# Substitutions in a minibinder against a halobacterial XRE family regulator

A phenylalanine on a target helix lay amid the binding site, with threonine, alanine and isoleucine nearby and charged residues farther out. The target was an XRE family transcriptional regulator from Halobacteria, and the binder was a 63-residue minibinder that met it with two helices. All structures and outcomes here were model predictions, and experiments might show otherwise.

Target sequence: MNKRERLIRNKAATVANQDSYQIREADIDHLETLREACGLNMGEISNLLGKPNNWYSNHQRAGGTHEFSRPDYFRIRDLLEVEYLRDRVGFSENEVSRGVNNSSGWYEKHLKDGFKIDEYNKVLVFLVTAAVIQYKNDVLNEETLNEFVNHGIVGEDLIQDLKSSVDIDYGH

Starting binder, the first incumbent: DEEEEEALSRKLFSAAIKFVRAILEARRRGEDGDSDEDEAEIPKAEDAFDKAAEEYFRRFPRR

A model of the two together, with the target as the first chain:
């Protein structure tokens, strides 16, 4: 399977399965791992979603009478993943905004309002590319890139493909 | 089409690499003073990345 196809296939398969996807306890644990890594409290996530302050904490049980809807789960996951990447890359919100839309405040607004999947993918590509370049420049260590893979944000194949692409582009 | 998707994604990654490098170089050179070439390079690379991303996600949209 092509490395780029594998990344895109994984995202396409996730989106294609959204209506039928059953939220599991492991999915909730994954959100909590990302939230803690981002340094965001549960109330902050609730407020970003336009919900009451205790809304996120009240949905911490998969399969119960109070569970995340599938759209909310994927929206929160995407938000936490890009915030984690941005923090580790060391880009400001405005630097990301310029990277995907050339307008100040774009990223901050979309954290609040949500990302469409193509907007999320553009932010993902931008931030992971920045992380790989900084790794090649010895600004980020390999452990940081490994954490992106370990948290399920990106596939290892994407990281290796970008490493190779950076080497080719730098040499010219 | 699988071949078309691969070609567009490769174009997108190449554009993203050039754009991020332009940003990082401008930040580094800001400590030594700016040059007009660096400032002109960033908007050009940004446009290329935006166009490559638009072409890719228009052709392979999400739901």

## Mutant 1: E to Y at position 5, R to Y at position 27

On binder helix 1, E5 grazed target R4 and E5, while R27 formed a salt bridge with target E95. Our calculations indicated that the tyrosines disfavored complex formation. No reliable pose emerged. Losing the salt bridge may have mattered, but neither substitution was tested alone.

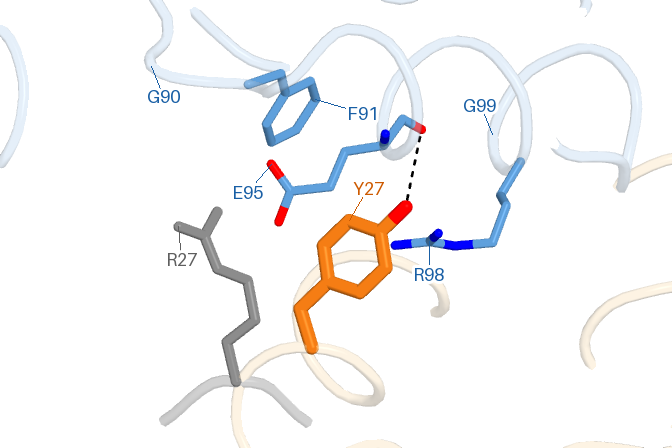
R to Y at position 27 (old side chain gray, new orange), with target G90, F91, E95, R98 and G99 in blue. Each close-up shows one of several predicted models, with close polar atoms joined by dashes; the text counts only contacts that most of the models share.

## Mutant 2: I to L at position 17

Binder I17, on helix 1, rested against target T129, S165, V166 and D169. The mutant's predicted affinity sank below the incumbent's. Its placement was uncertain, but leucine branches farther from the backbone than isoleucine and may have fitted this patch less well.

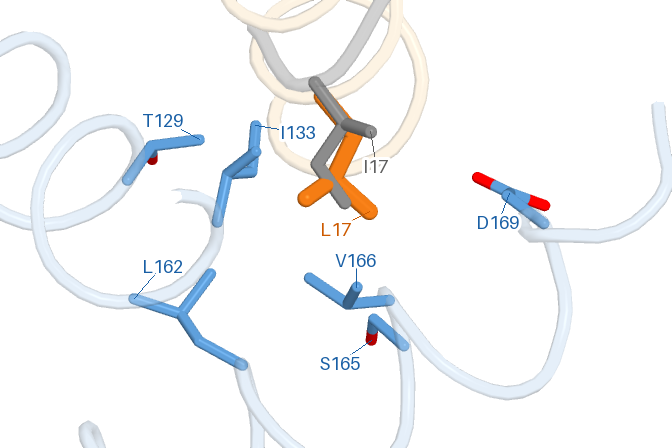
I to L at position 17, with target T129, S165, V166 and D169.

## Mutant 3: A to L at position 16, F to M at position 57

Binder A16, on helix 1, touched target T129, and F57, on helix 2, touched target N121. As I read the prediction, the pair was a loss for binding. No dependable pose showed whether leucine crowded the interface or methionine replaced the ring poorly.

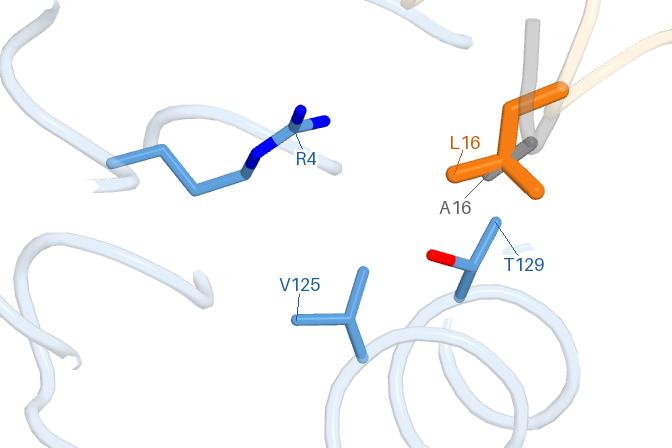
A to L at position 16, with target R4, V125 and T129.

## Mutant 4: V to D at position 20, I to D at position 23

On binder helix 1, V20 nestled among target F126, T129, A130 and I133, and I23 also met that phenylalanine. With aspartate at both positions, computed binding was far down against the incumbent. The complex had no settled geometry. Burying carboxylates on a largely nonpolar surface probably cost too much in lost hydration.

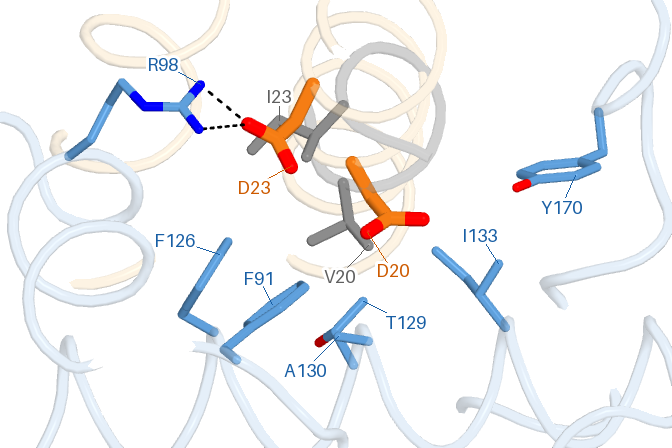
V to D at position 20 and I to D at position 23, with target F126, T129, A130 and I133.

## Mutant 5: E to F at position 6, F to N at position 57

Binder E6, early in helix 1, had no steady partner, while F57 lay against target N121. The pair was predicted to be unfavorable for binding. The mutant could not be placed reliably. Loss of the ring at 57 was a possible cause shared with mutant 3, though neither isolated it.

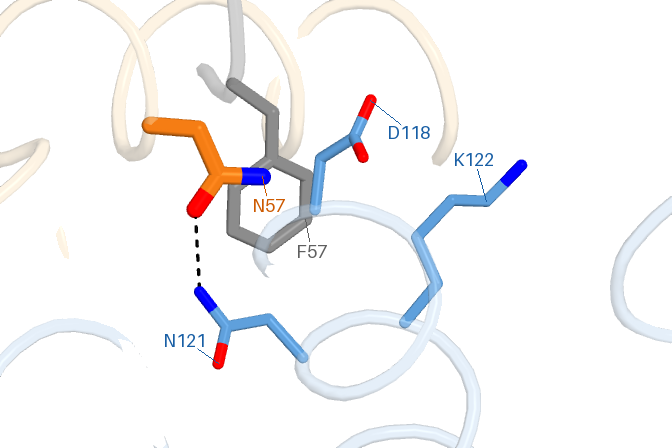
F to N at position 57, with target D118, N121 and K122.

## Mutant 6: L to I at position 12

Binder L12, on helix 1, only brushed target V125. Our calculations indicated that isoleucine disfavored complex formation. The pose was unresolved, and so marginal a contact explained little. Beta-branched residues suit helices less well than leucine does, which may have contributed.

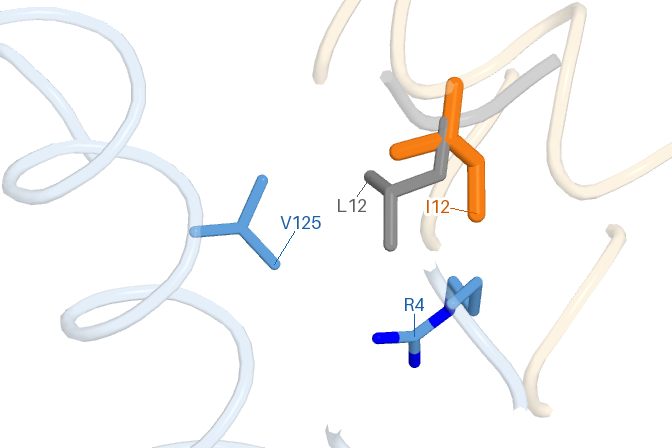
L to I at position 12, with target R4 and V125.

## Mutant 7: V to L at position 20

Binder V20 sat among target F126, T129, A130 and I133. With leucine, predicted affinity fell far below the incumbent's. No trustworthy pose was found. Since leucine kept the position nonpolar, I inferred that the pocket was selective for size and shape too.

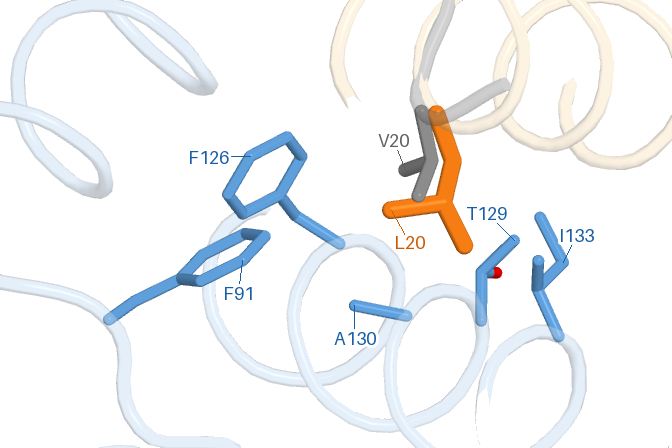
V to L at position 20, laid onto the earlier design's pose, with target F126, T129, A130 and I133.

## Mutant 8: F to V at position 49

Binder F49, on helix 2, leaned on target K122 and F126. To my eye, the modelled result was a loss for binding. The new contacts could not be assigned, but valine was probably too short to replace the ring's packing.

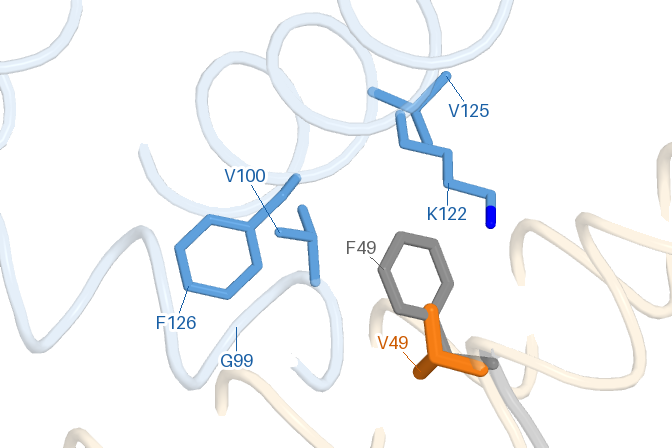
F to V at position 49, with target K122, V125 and F126.

## Mutant 9: F to H at position 13, F to T at position 49

Binder F13, on helix 1, contacted target R4, V125, L158 and L162, while F49 met target K122 and F126. With both replaced, predicted binding dropped far below that of the incumbent. No clear pose remained. Smaller, more polar side chains probably weakened both hydrophobic patches, in unknown shares.

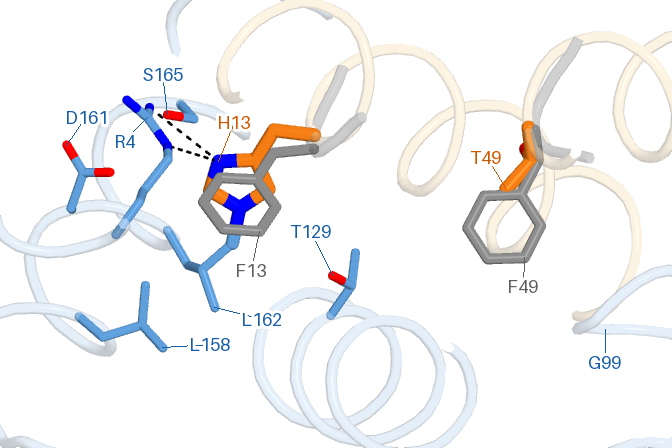
F to H at position 13 and F to T at position 49, with target R4, G99, L158 and L162.

## Mutant 10: S to K at position 9

Binder S9, on helix 1, scarcely reached target R4. Lysine was predicted to be strongly favorable for binding, and this mutant became the incumbent.

K9 formed a salt bridge with target D161, and the pose shifted. Binder F13 gained packing against target D161, binder E46 hydrogen-bonded to the backbone of target N102, and binder F57 reached target V125. The long cationic side chain probably anchored helix 1 to an acid beyond serine's reach, and the resettled interface may have added to the gain.

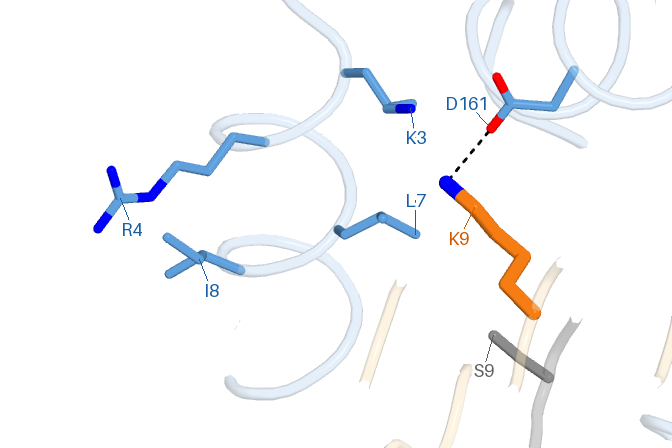
S to K at position 9, with target R4, L7 and D161.

## Mutant 11: I to V at position 17, A to H at position 53

Binder I17 touched target T129, S165, V166 and D169, and A53, on helix 2, touched target K122. Our calculations indicated that the pair favored complex formation, so both joined K9 in the new incumbent.

V17 kept the same partners. H53 lay against target D118 and K122 and hydrogen-bonded to the D118 backbone. Binder K18 gained a salt bridge with target D169, and binder R21 and L24 regained target I133. Meanwhile, binder E46 lost target N102, and binder F49 lost target F126. Histidine's reach or a closer fit around valine could have helped, but their effects were not separated.

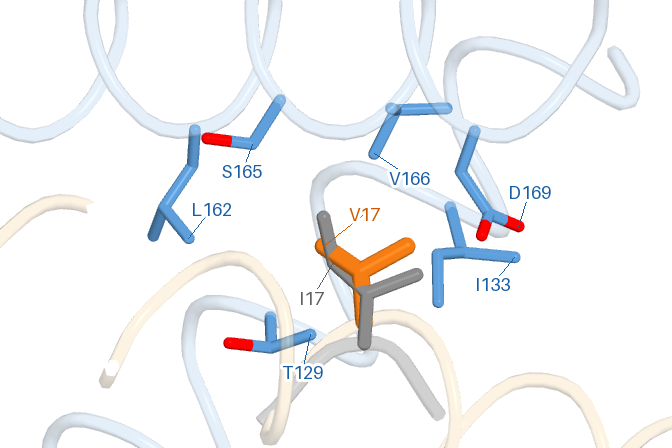
I to V at position 17, with target T129, S165, V166 and D169.

## Mutant 12: L to V at position 12

In the incumbent, binder L12 made no lasting target contact. The valine mutant's expected affinity sank below the incumbent's. V12 grazed target V125, and binder R21 lost its packing against target I133. As with isoleucine here, beta branching may have unsettled the helix.

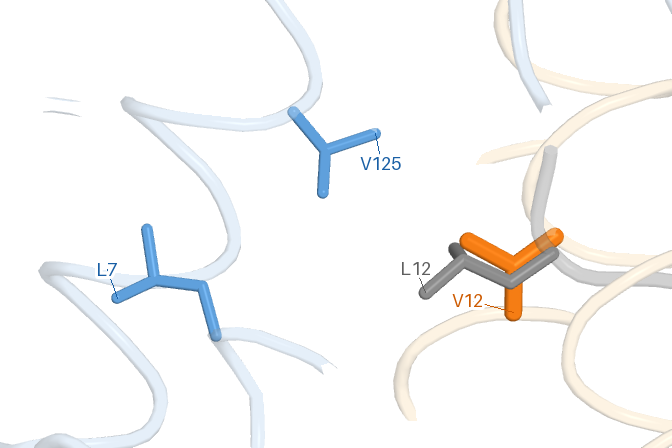
L to V at position 12, with target L7 and V125.

## Mutant 13: S to K at position 14, I to F at position 23

On binder helix 1, S14 skimmed target S165, and I23 rested on target F126. I read the prediction as a non-event for binding, and neither substitution was kept. K14 still only skimmed S165. F23 spread across target F91, E95, R98, G99 and F126, and binder R27 added packing against target E95. The contacts did not explain why this broader footprint brought no gain.

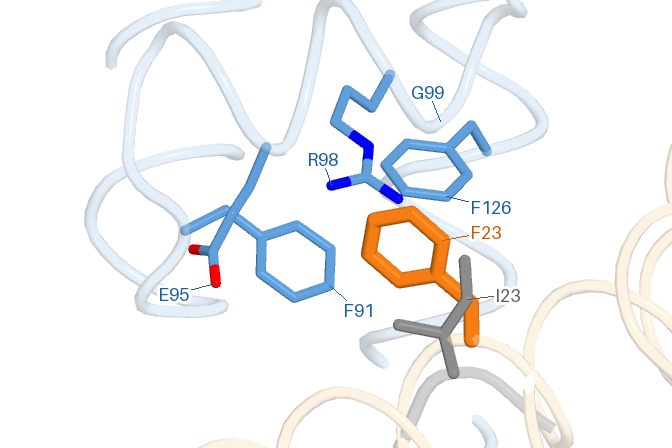
I to F at position 23, with target F91, E95, R98, G99 and F126.

## Mutant 14: S to K at position 14, R to L at position 21

Binder S14 lightly touched target S165. R21, also on helix 1, lay along target I133, D169 and Y170 and formed a salt bridge with D169. With these substitutions, modelled binding was far down against the incumbent.

K14 brushed target S165 and D169, while L21 kept only target I133 and Y170. Binder K18 also lost its bridge to D169, and binder E46 and D50 lost their respective packing and hydrogen bond to target N101, although binder F57 gained target I8. Because K14 had been tolerated in mutant 13, I suspected the loss of arginine's charge pairing, though that substitution was never tested alone.

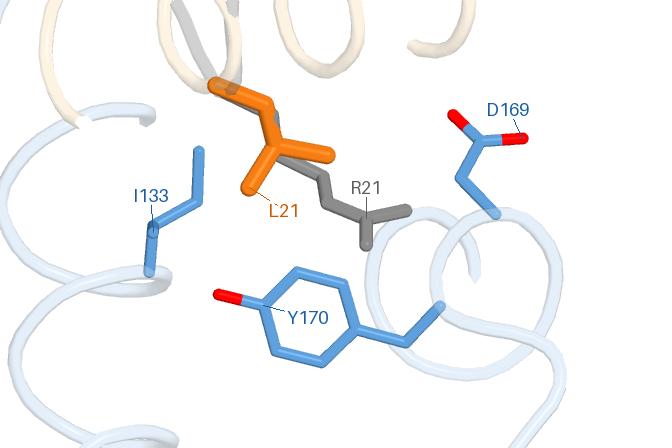
R to L at position 21, with target I133, D169 and Y170.

## Mutant 15: R to Y at position 62

Binder R62, in the terminal loop, by now made only glancing contact with target I117. Tyrosine was computed to be neutral for binding and was not kept. Y62 made the same faint contact, while binder F49 regained target F126 and binder E46 lost target N101. This position probably contributed little.

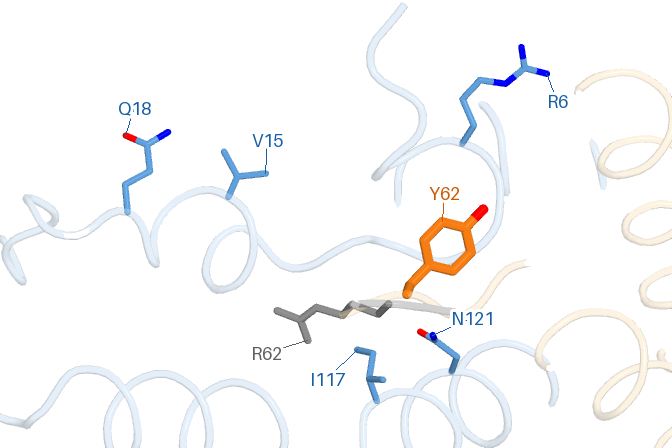
R to Y at position 62, with target V15, Q18 and I117.

## Mutant 16: A to V at position 16, F to D at position 49

Binder A16 sat against target T129, and F49 against target K122 and V125. Our calculations indicated that the pair strongly disfavored complex formation. No credible pose resulted. Crowding at 16 and lost hydrophobic packing at 49 were both plausible, and both agreed with earlier mutants.

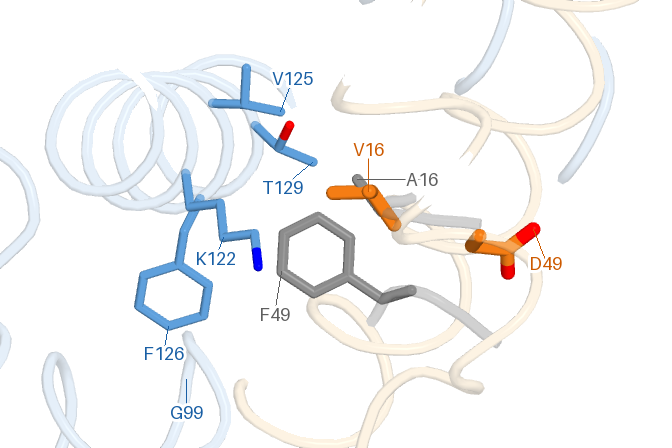
A to V at position 16 and F to D at position 49, with target K122, V125, F126 and T129.

## Mutant 17: D to I at position 50

Binder D50, on helix 2, touched and hydrogen-bonded to target N101 and formed a salt bridge with target K122. The mutant's predicted affinity fell below the incumbent's. I50 met only target V100, a nonpolar contact that apparently did not repay the lost polar ones.

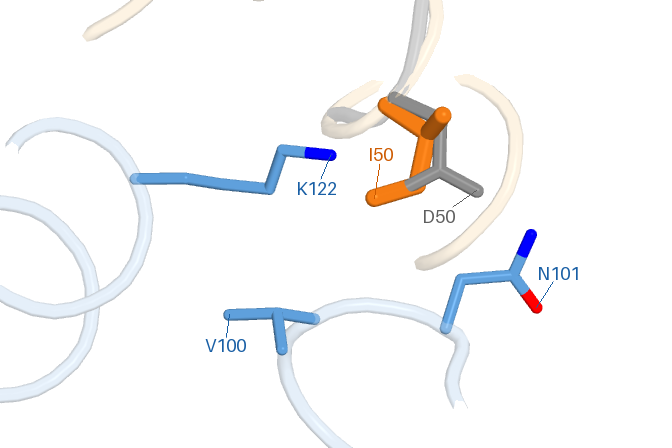
D to I at position 50, with target V100, N101 and K122.

## The final design

The best design was mutant 11, predicted to bind far better than the start. It carried S to K at position 9, I to V at position 17 and A to H at position 53.

Final binder: DEEEEEALKRKLFSAAVKFVRAILEARRRGEDGDSDEDEAEIPKAEDAFDKAHEEYFRRFPRR

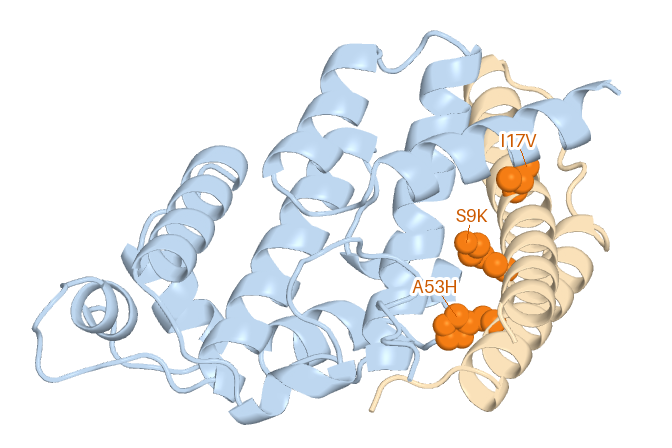
The final complex, with the target pale blue, the binder pale orange and the side chains that differ from the start as orange spheres.

## What this target wanted from a binder

The predictions favored a closely fitted nonpolar face on helix 1. Binder V20 sat among target F126, T129, A130 and I133, flanked by small A16 and beta-branched V17. Binder F19, I23 and L24 extended that face, with room for an aromatic ring at 23, and F13 covered target L158 and L162. On helix 2, the favored design kept aromatic F49 and F57 and placed H53 against target D118.

Around this core, the predictions favored complementary charges: binder K9 for target D161, binder K18 and R21 for target D169, binder R27 for target E95, and binder D50 for target K122.

Single substitutions argued against leucine at binder positions 17 and 20, beta branching at 12, valine at 49 and isoleucine at 50. Paired substitutions suggested, less directly, avoiding bulk at 16, polar or acidic residues in the nonpolar core, and removal of the arginines at 21 and 27.